# Substitutions in a nanobody against a Eubacterium oxidoreductase

An exposed stretch of β-sheet poses a mixed chemical problem. Its nonpolar side chains lie among charged groups and backbone amides, and a binder must make up for the water it strips from any polar group it buries. The site considered here, formed mainly by strands and adjoining loops, belongs to an oxidoreductase molybdopterin-binding domain-containing protein from Eubacterium. All structures and binding effects described are computed predictions, not experimental measurements.

Target sequence: MKIKTEDVSGAGLTTVCASFKKSRQAPENRKYTGVSFKRLAEYTGHSLSQESICVFKASDGFSIALTGEEAMDTEQCFIAVSEAGEALTLEAGKPYCMMLMLRDATSQRWCRYLDEVDIRE

Starting nanobody: QVQLQESGGGLVQAGGSLRLSCTTSGFTSSIKILSWFRQAPGEEREFVGAILVRVGFLDYADSVKGRFTISRDNAKNTFYLQMNSLKTEDTAVYYCAASTNFNAGINLPEFYDYWGQGTQVTVSS

The two are predicted to dock like this:
């Protein structure tokens, strides 16, 4: 499943507040605009179950695995296209998506430069 | 408790091959992710590759893709790293690691609860 900003925008954008926190730093609340991963998967015609394994892969090589239960939790797994009112773009202006784990105490599992999700049963 | 023991390290010429083994014991049914990390002197631990046990999903660092292969032998509780086309930059202590938890980054050392003692791999030019 390739992650594209146009699909996120097409799925119906919402705004959430989340605490951006690096280890040993004070949390910083920011607004993020995007959609839940569940909604994005539905919009793009991808199905998964609670028992699925979803591997979120960034273009910089970072990877994280979630169960389908957590990936489909609309209060947890969020795919953002903007941060603090600014579109997520690389220096050359190319757009990218970011995956947030909204209920995590830290941003350690957040996946910047999200490129694809590999869904396994 | 999970215990890990690496073997198969040694000295090899650049362009050569080496196979590392990691034997797992204890509560091996609780293992969700098995991974290889490496550490060169003065460097932080670097992710090499992982397997998600239930689904057989494989992930590799870009620096080793196409050269290194992870496999398992479930009957022997053994996890392998086949290293081909070795370069001097691959010289490091190699560690196997295990996590009983999915809910963190595959390539983050902080995610892994159980570690082997490490095995030295030295690649000469």
């Amino acid at each position: 499943m390739k992650i594209k900003t146009e699909d996120v925008s097409g799925a119906g954008l919402t705004t959430v507040c989340a605490s951006f926190k690096k280890s040993r730093q004070a949390p910083e609340n920011r607004k993020y605009t995007g959609v839940s991963f569940k909604r994005l998967a539905e919009y793009t015609g991808h199905s998964l179950s609670q028992e699925s394994i979803c591997v979120f892969k960034a273009s910089d090589g970072f990877s994280i695995a979630l169960t389908g239960e957590e990936a489909m939790d609309t209060e947890q797994c969020f795919i953002a296209v903007s941060e603090a009112g600014e579109a997520l773009t690389l220096e050359a202006g190319k757009p990218y998506c970011m995956m947030l784990m909204l209920r995590d105490a830290t941003s350690q599992r957040w996946c910047r430069y999200l490129d694809e999700v590999d869904i396994r049963e | 408790q999970v215990q890990l023991q690496e073997s198969g390290g040694g000295l090899v010429q650049a362009g050569g091959s080496l196979r590392l083994s990691c034997t797992t014991s204890g509560f091996t049914s609780s293992i969700k992710i098995l991974s290889w990390f490496r550490q060169a002197p003065g460097e932080e631990r670097e992710f090499v590759g992982a397997i998600l046990v239930r689904v057989g999903f494989l992930d590799y660092a870009d620096s080793v893709k196409g050269r290194f292969t992870i496999s398992r032998d479930n009957a022997k509780n053994t996890f392998y790293l086949q290293m081909n086309s070795l370069k001097t930059e691959d010289t490091a202590v190699y560690y196997c690691a295990a996590s009983t938890n999915f809910n963190a980054g595959i390539n983050l050392p902080e995610f892994y609860d159980y570690w082997g003692q490490g095995t030295q791999v030295t690649v000469s030019s």

Residues are numbered sequentially along each chain, not by an antibody scheme. Substitutions are always in the nanobody, and each mutant is compared with the parent sequence, meaning the best design up to that point.

1. Asn103→Ile replaces a CDR3 amide that only grazes target Glu70 and Arg109. The mutant ranks far lower and is set aside. It cannot be placed reliably on the target, and the sparse contacts of the original asparagine do not explain so large an effect.

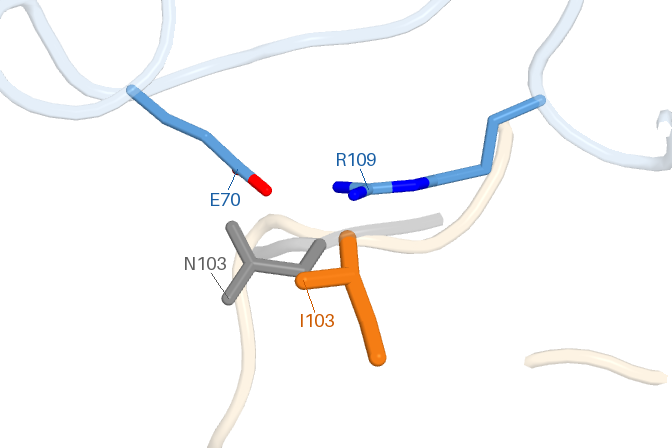
Asn103→Ile near target Glu70 and Arg109, with the old side chain in gray, the new one in orange and target residues in blue. Throughout, dashed lines are the polar contacts of just the one model drawn; a bond that most other predictions lack is treated as absent in the text.

2. Phe102→Arg/Ala104→Leu alters two CDR3 residues: the phenylalanine rests against target Ile53 and Ala65, while the alanine lightly touches target Ile64 and Ala65. The result is a large predicted loss, and the parent sequence stays. No dependable bound structure emerges. Lost nonpolar contact or a poorly fitting leucine could be responsible, but the pair does not separate them.

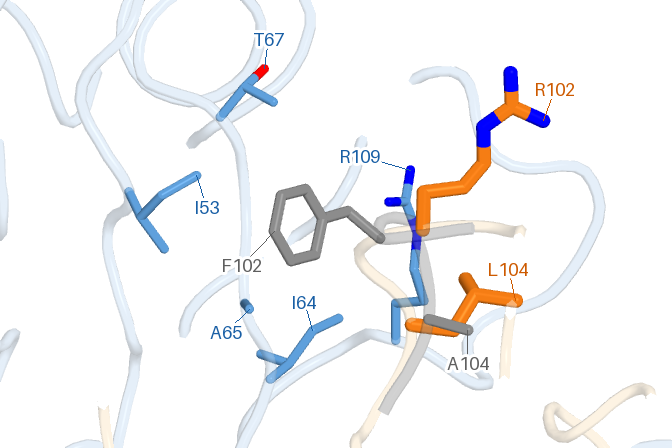
Phe102→Arg/Ala104→Leu laid onto the parent's pose, with target Ile53, Ile64, Ala65, Thr67 and Arg109.

3. Phe102→Lys changes only the ring that lies against target Ile53 and Ala65. This mutant ranks far lower and is dropped. Its binding geometry is uncertain, but the result suggests that the starting loop, at least, cannot afford to trade this nonpolar contact for a flexible, charged chain.

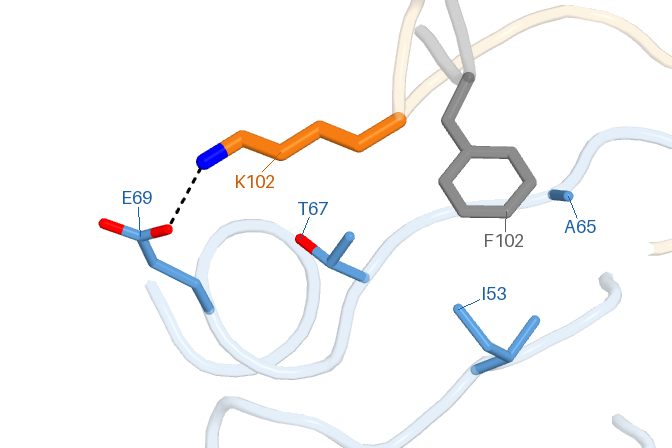
Phe102→Lys with target Ile53, Ala65, Thr67 and Glu69.

4. Ala104→Ile enlarges the CDR3 residue that just reaches target Ile64 and Ala65. A large predicted gain makes this mutant the parent sequence. Ile104 forms a main-chain hydrogen bond with the backbone of target Ala65. Beside it, nanobody Asn103 now lies against target Leu66 and hydrogen-bonds to both the backbone and side chain of target Thr67. Since β-branched residues favor extended conformations, isoleucine probably helps by shaping the loop to pair with the target strand.

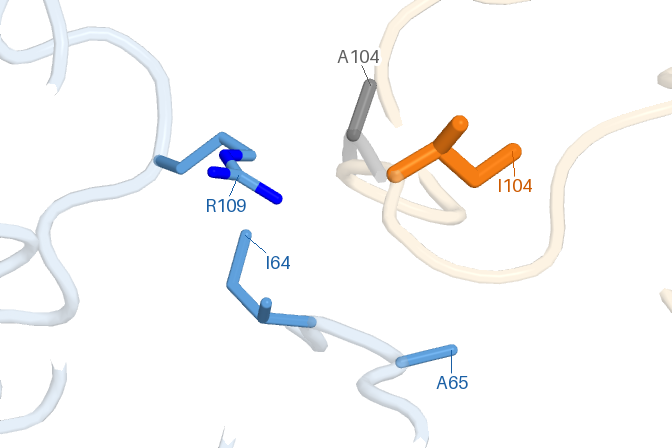
Ala104→Ile with target Ile64, Ala65 and Arg109.

5. Asn103→Leu replaces a residue that now contacts target Leu66 and Glu70, hydrogen-bonds to target Thr67, and bonds through its own backbone to target Arg109. The predicted loss is large, so asparagine is kept. The mutant has no well-defined bound position. Leucine resembles asparagine in size and shape, which points to the amide's hydrogen bonding as the missing property.

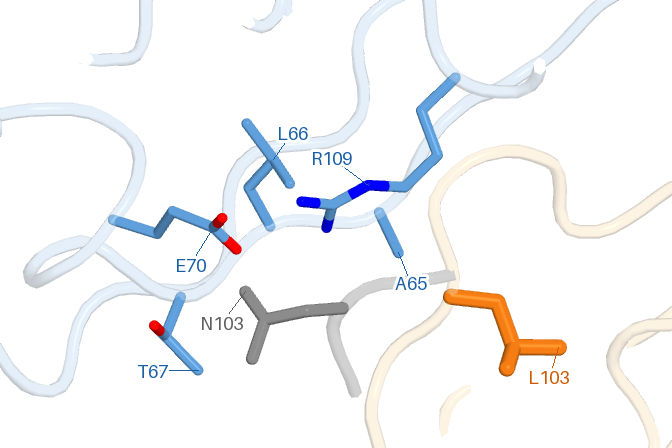
Asn103→Leu laid onto the parent's pose, with target Leu66, Thr67, Glu70 and Arg109.

6. Asp59→Gly removes a CDR2 side chain that hydrogen-bonds to target Ser63. The ranking is essentially unchanged, and the parent sequence is retained. Glycine makes no persistent contact, while nanobody Phe57 gains contact with target Lys57 and nanobody Asn103 settles against target Thr67. Either the aspartate's bond is worth little or these adjustments offset its removal.

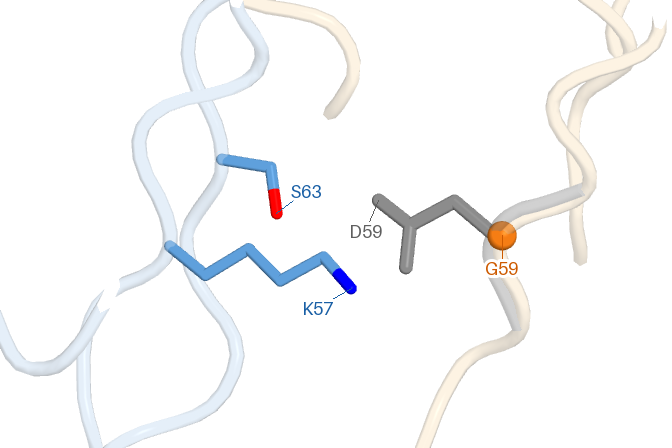
Asp59→Gly with target Lys57 and Ser63.

7. Phe111→Leu exchanges a CDR3 ring that lies against target loop residues Gln108 and Arg109. The mutant ranks far below the parent sequence and is discarded. No trustworthy complex is obtained. A flat aromatic face can stack with amide and guanidinium groups, and the smaller, branched leucine is plausibly a poor substitute.

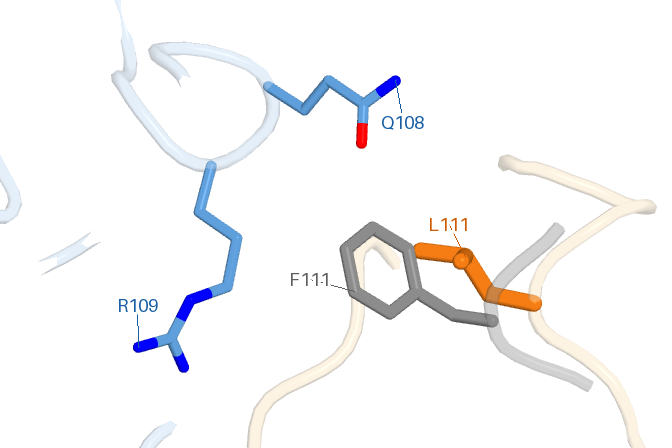
Phe111→Leu with target Gln108 and Arg109.

8. Gly105→Ile adds a side chain where CDR3 only brushes target Ser63 and Ile64. The outcome is a predicted loss, and glycine stays. Ile105 reaches target Phe62, Gln108 and Arg109, and nanobody Asp59 gains a salt bridge to target Lys57. However, nanobody Asn103 loses its contact with target Leu66 and its hydrogen bonds to the side chains of target Thr67 and Arg109. The added bulk appears to buy new contacts at the expense of more valuable ones.

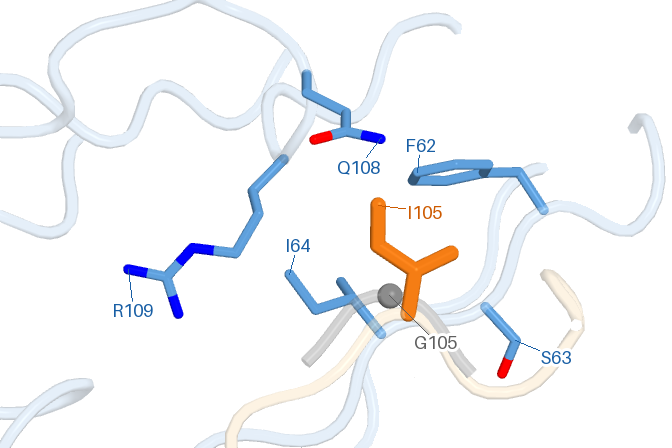
Gly105→Ile with target Phe62, Ser63, Ile64, Gln108 and Arg109.

9. Arg54→Phe replaces a CDR2 arginine that hydrogen-bonds to the backbones of target Glu51 and Glu121 and leans on target Ile53. A large predicted loss leaves the parent sequence in place. The phenylalanine finds no lasting contact with the target. Backbone carbonyls need hydrogen-bond donors, so the likely cause is the removal of a long side chain able to supply them.

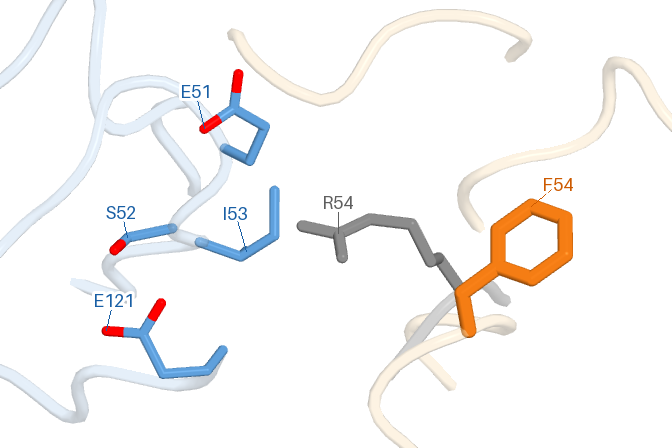
Arg54→Phe with target Glu51, Ser52, Ile53 and Glu121.

10. Asn103→Arg puts a long, positively charged side chain in place of the amide that bonds to target Thr67 beside target Glu70. It ranks far lower and is not carried forward. No reliable binding mode is found. Although arginine could in principle pair with the glutamate, it is probably too long to reproduce the close bonds to the threonine, and it may be repelled by target Arg109.

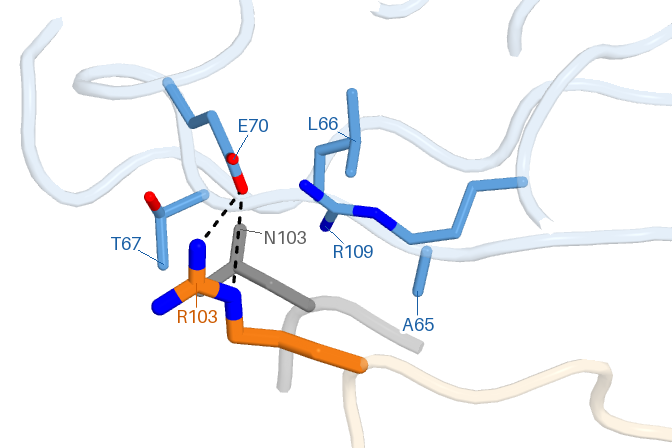
Asn103→Arg with target Leu66, Thr67, Glu70 and Arg109.

11. Asn107→Asp alters a CDR3 residue that sits against target Phe62 and hydrogen-bonds to the backbone of target Ser63. The substitution brings a large predicted loss and is rejected. The bound arrangement becomes uncertain. Because shape is nearly conserved, the likely cost is the loss of a hydrogen-bond donor, the placement of a negative charge against the target backbone, or both.

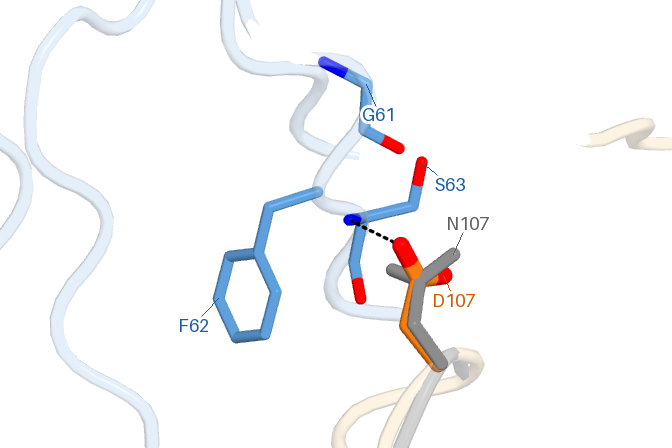
Asn107→Asp with target Gly61, Phe62 and Ser63.

12. Arg54→Leu/Ile104→Trp changes both the CDR2 donor to target Glu51 and Glu121 and the CDR3 residue paired with target Ala65. The mutant ranks far lower, and neither substitution is kept. It adopts no convincing position on the target. Leucine cannot make the arginine's hydrogen bonds, and tryptophan is bulky and lacks β-branching, so either could account for the result.

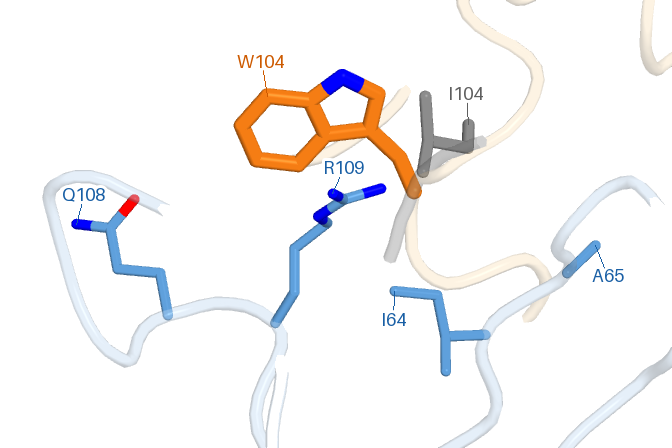
Ile104→Trp with target Ile64, Ala65, Gln108 and Arg109.

13. Phe57→Tyr/Phe102→Arg replaces a CDR2 ring that touches target Val55 and Asp118 and a CDR3 ring that now touches target Ile53 and Thr67. The mutant ranks higher and becomes the parent sequence. Tyr57 keeps the old contacts, adds one with target Arg120 and hydrogen-bonds to target Lys57, while Arg102 retains only the contact with target Thr67. The tyrosine hydroxyl is a plausible source of the gain, although neither substitution is tested alone. Positive charge at nanobody position 102 accompanies large losses in mutants 2 and 3; it may be tolerated here because Ile104 now secures the loop, or because the tyrosine compensates.

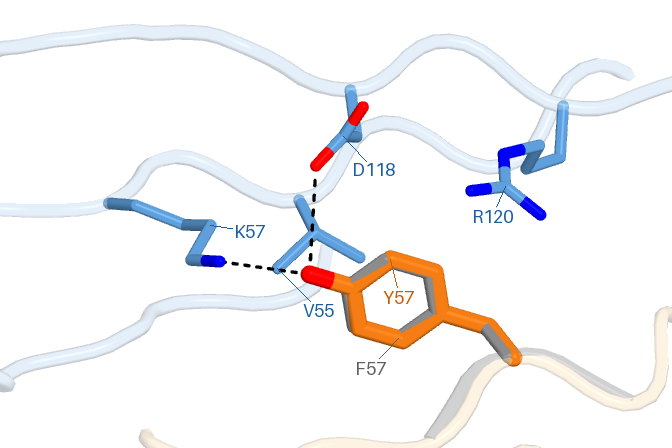
Phe57→Tyr with target Val55, Lys57, Asp118 and Arg120.

14. Arg102→Pro exchanges the newly introduced arginine, which rests against target Thr67. This gives a predicted gain, and the proline is carried forward. Pro102 touches the same threonine, and nanobody Leu108 loses a contact with target Gln108, so contacts alone do not explain the improvement. Proline's restricted backbone may help hold the following residues in their bound conformation.

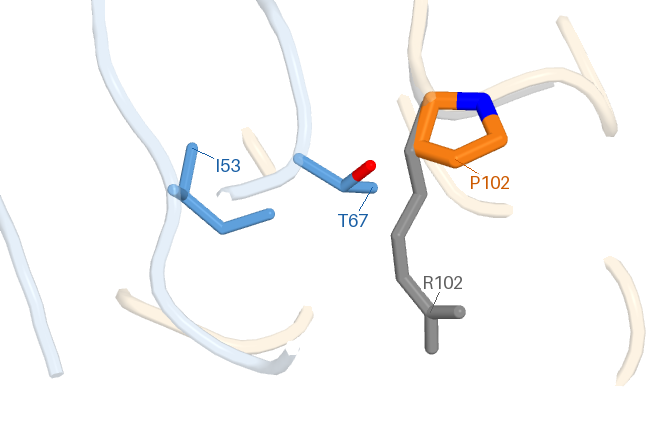
Arg102→Pro with target Ile53 and Thr67.

15. Tyr57→Leu/Asn107→Trp removes the phenol that spans target Val55, Lys57, Asp118 and Arg120, together with the amide at target Phe62 and Ser63. The pair produces a large predicted loss and is set aside. The complex cannot be modelled with confidence. Leucine gives up both ring and hydroxyl, and tryptophan may crowd the target strand, but their separate shares are unknown.

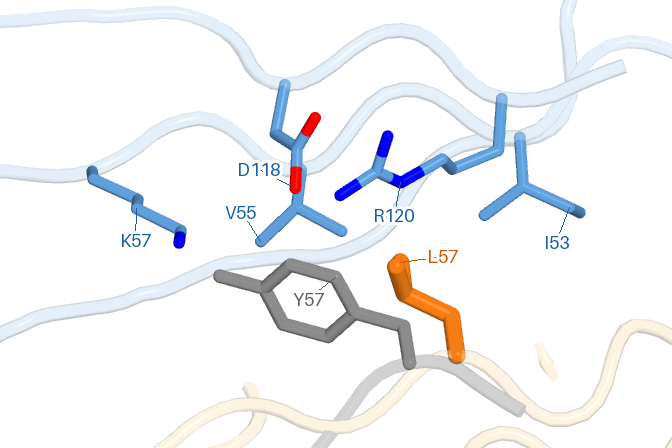
Tyr57→Leu with target Ile53, Val55, Lys57, Asp118 and Arg120.

16. Asn107→Gln lengthens the side chain that touches target Phe62 and bonds to the backbone of target Ser63. The mutant ranks about level with the parent sequence, which is kept. Gln107 bonds instead to the backbone of target Gly61, and nanobody Ile106 no longer packs against target Ser63. Taken with the aspartate result, this suggests that a neutral amide matters more than which backbone group it reaches.

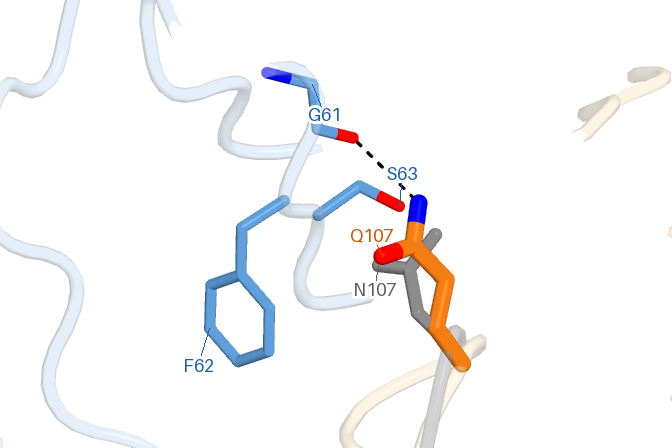
Asn107→Gln with target Gly61, Phe62 and Ser63.

17. Ile106→Val shortens a CDR3 residue that pairs backbone to backbone with target Ser63 and lies against target Ser63 and Ala65. No appreciable change is predicted, and isoleucine stays. Valine preserves all of these interactions, presumably because it is also β-branched and the extra carbon of isoleucine contributes little.

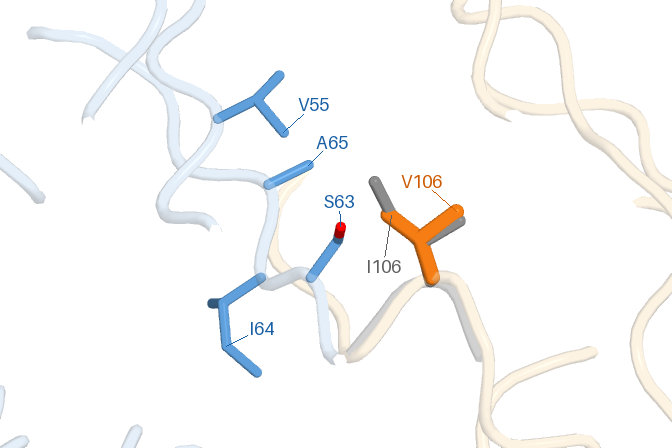
Ile106→Val with target Val55, Ser63, Ile64 and Ala65.

18. Asn103→Tyr introduces a phenol where the asparagine hydrogen-bonds to target Thr67, amid target Leu66, Glu70 and Arg109. It ranks far lower, leaving the parent sequence unchanged. No credible bound structure results. Tyrosine can form hydrogen bonds, but its hydroxyl lies at the far end of a rigid ring and probably cannot stand in for a compact amide.

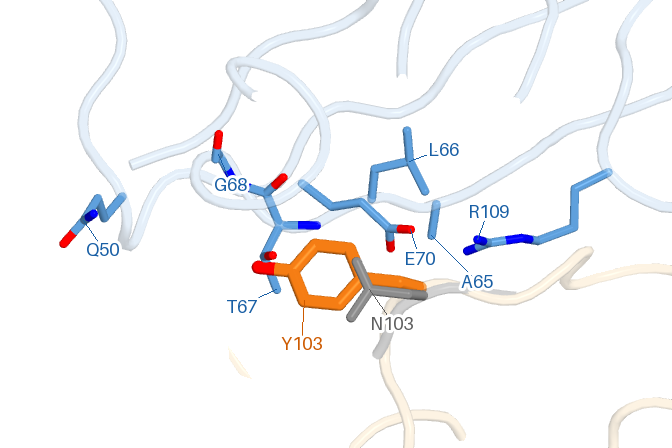
Asn103→Tyr laid onto the parent's pose, with target Leu66, Thr67, Gly68, Glu70 and Arg109.

The best design overall is mutant 14, which carries Phe57→Tyr/Phe102→Pro/Ala104→Ile relative to the starting nanobody. It ranks far higher than the start, and its interface is predicted with confidence.

Final nanobody: QVQLQESGGGLVQAGGSLRLSCTTSGFTSSIKILSWFRQAPGEEREFVGAILVRVGYLDYADSVKGRFTISRDNAKNTFYLQMNSLKTEDTAVYYCAASTNPNIGINLPEFYDYWGQGTQVTVSS

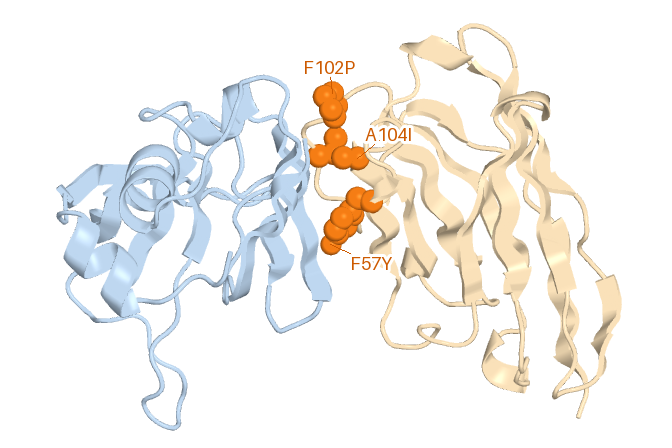
The whole final complex, with the target in pale blue, the nanobody in pale orange and the side chains that differ from the start as orange spheres.

The predictions favor a binder whose CDR3 runs along the target strand, with nanobody positions 104 and 106 bonding through their backbones to target Ala65 and Ser63. β-Branched side chains suit both: isoleucine at 104, and isoleucine or valine at 106. Around them, the favored nanobody residues are proline at 102, asparagine at 103 to bond with target Thr67, glycine rather than a bulky isoleucine at 105, and a neutral amide at 107. An aromatic ring is preferred at 111, against target Gln108 and Arg109.

In CDR2, the predictions favor arginine at 54 as a donor to the backbones of target Glu51 and Glu121. Tyrosine at 57 suits the mixed patch around target Val55 and Lys57, though its benefit is seen only in a double mutant, and the side chain of nanobody Asp59 appears dispensable. The changes to avoid are nonpolar or larger residues at 103, a carboxylate at 107, nonpolar residues at 54 and loss of the ring at 111. Added contact is not expected to strengthen binding when it disturbs the hydrogen bonds already in place.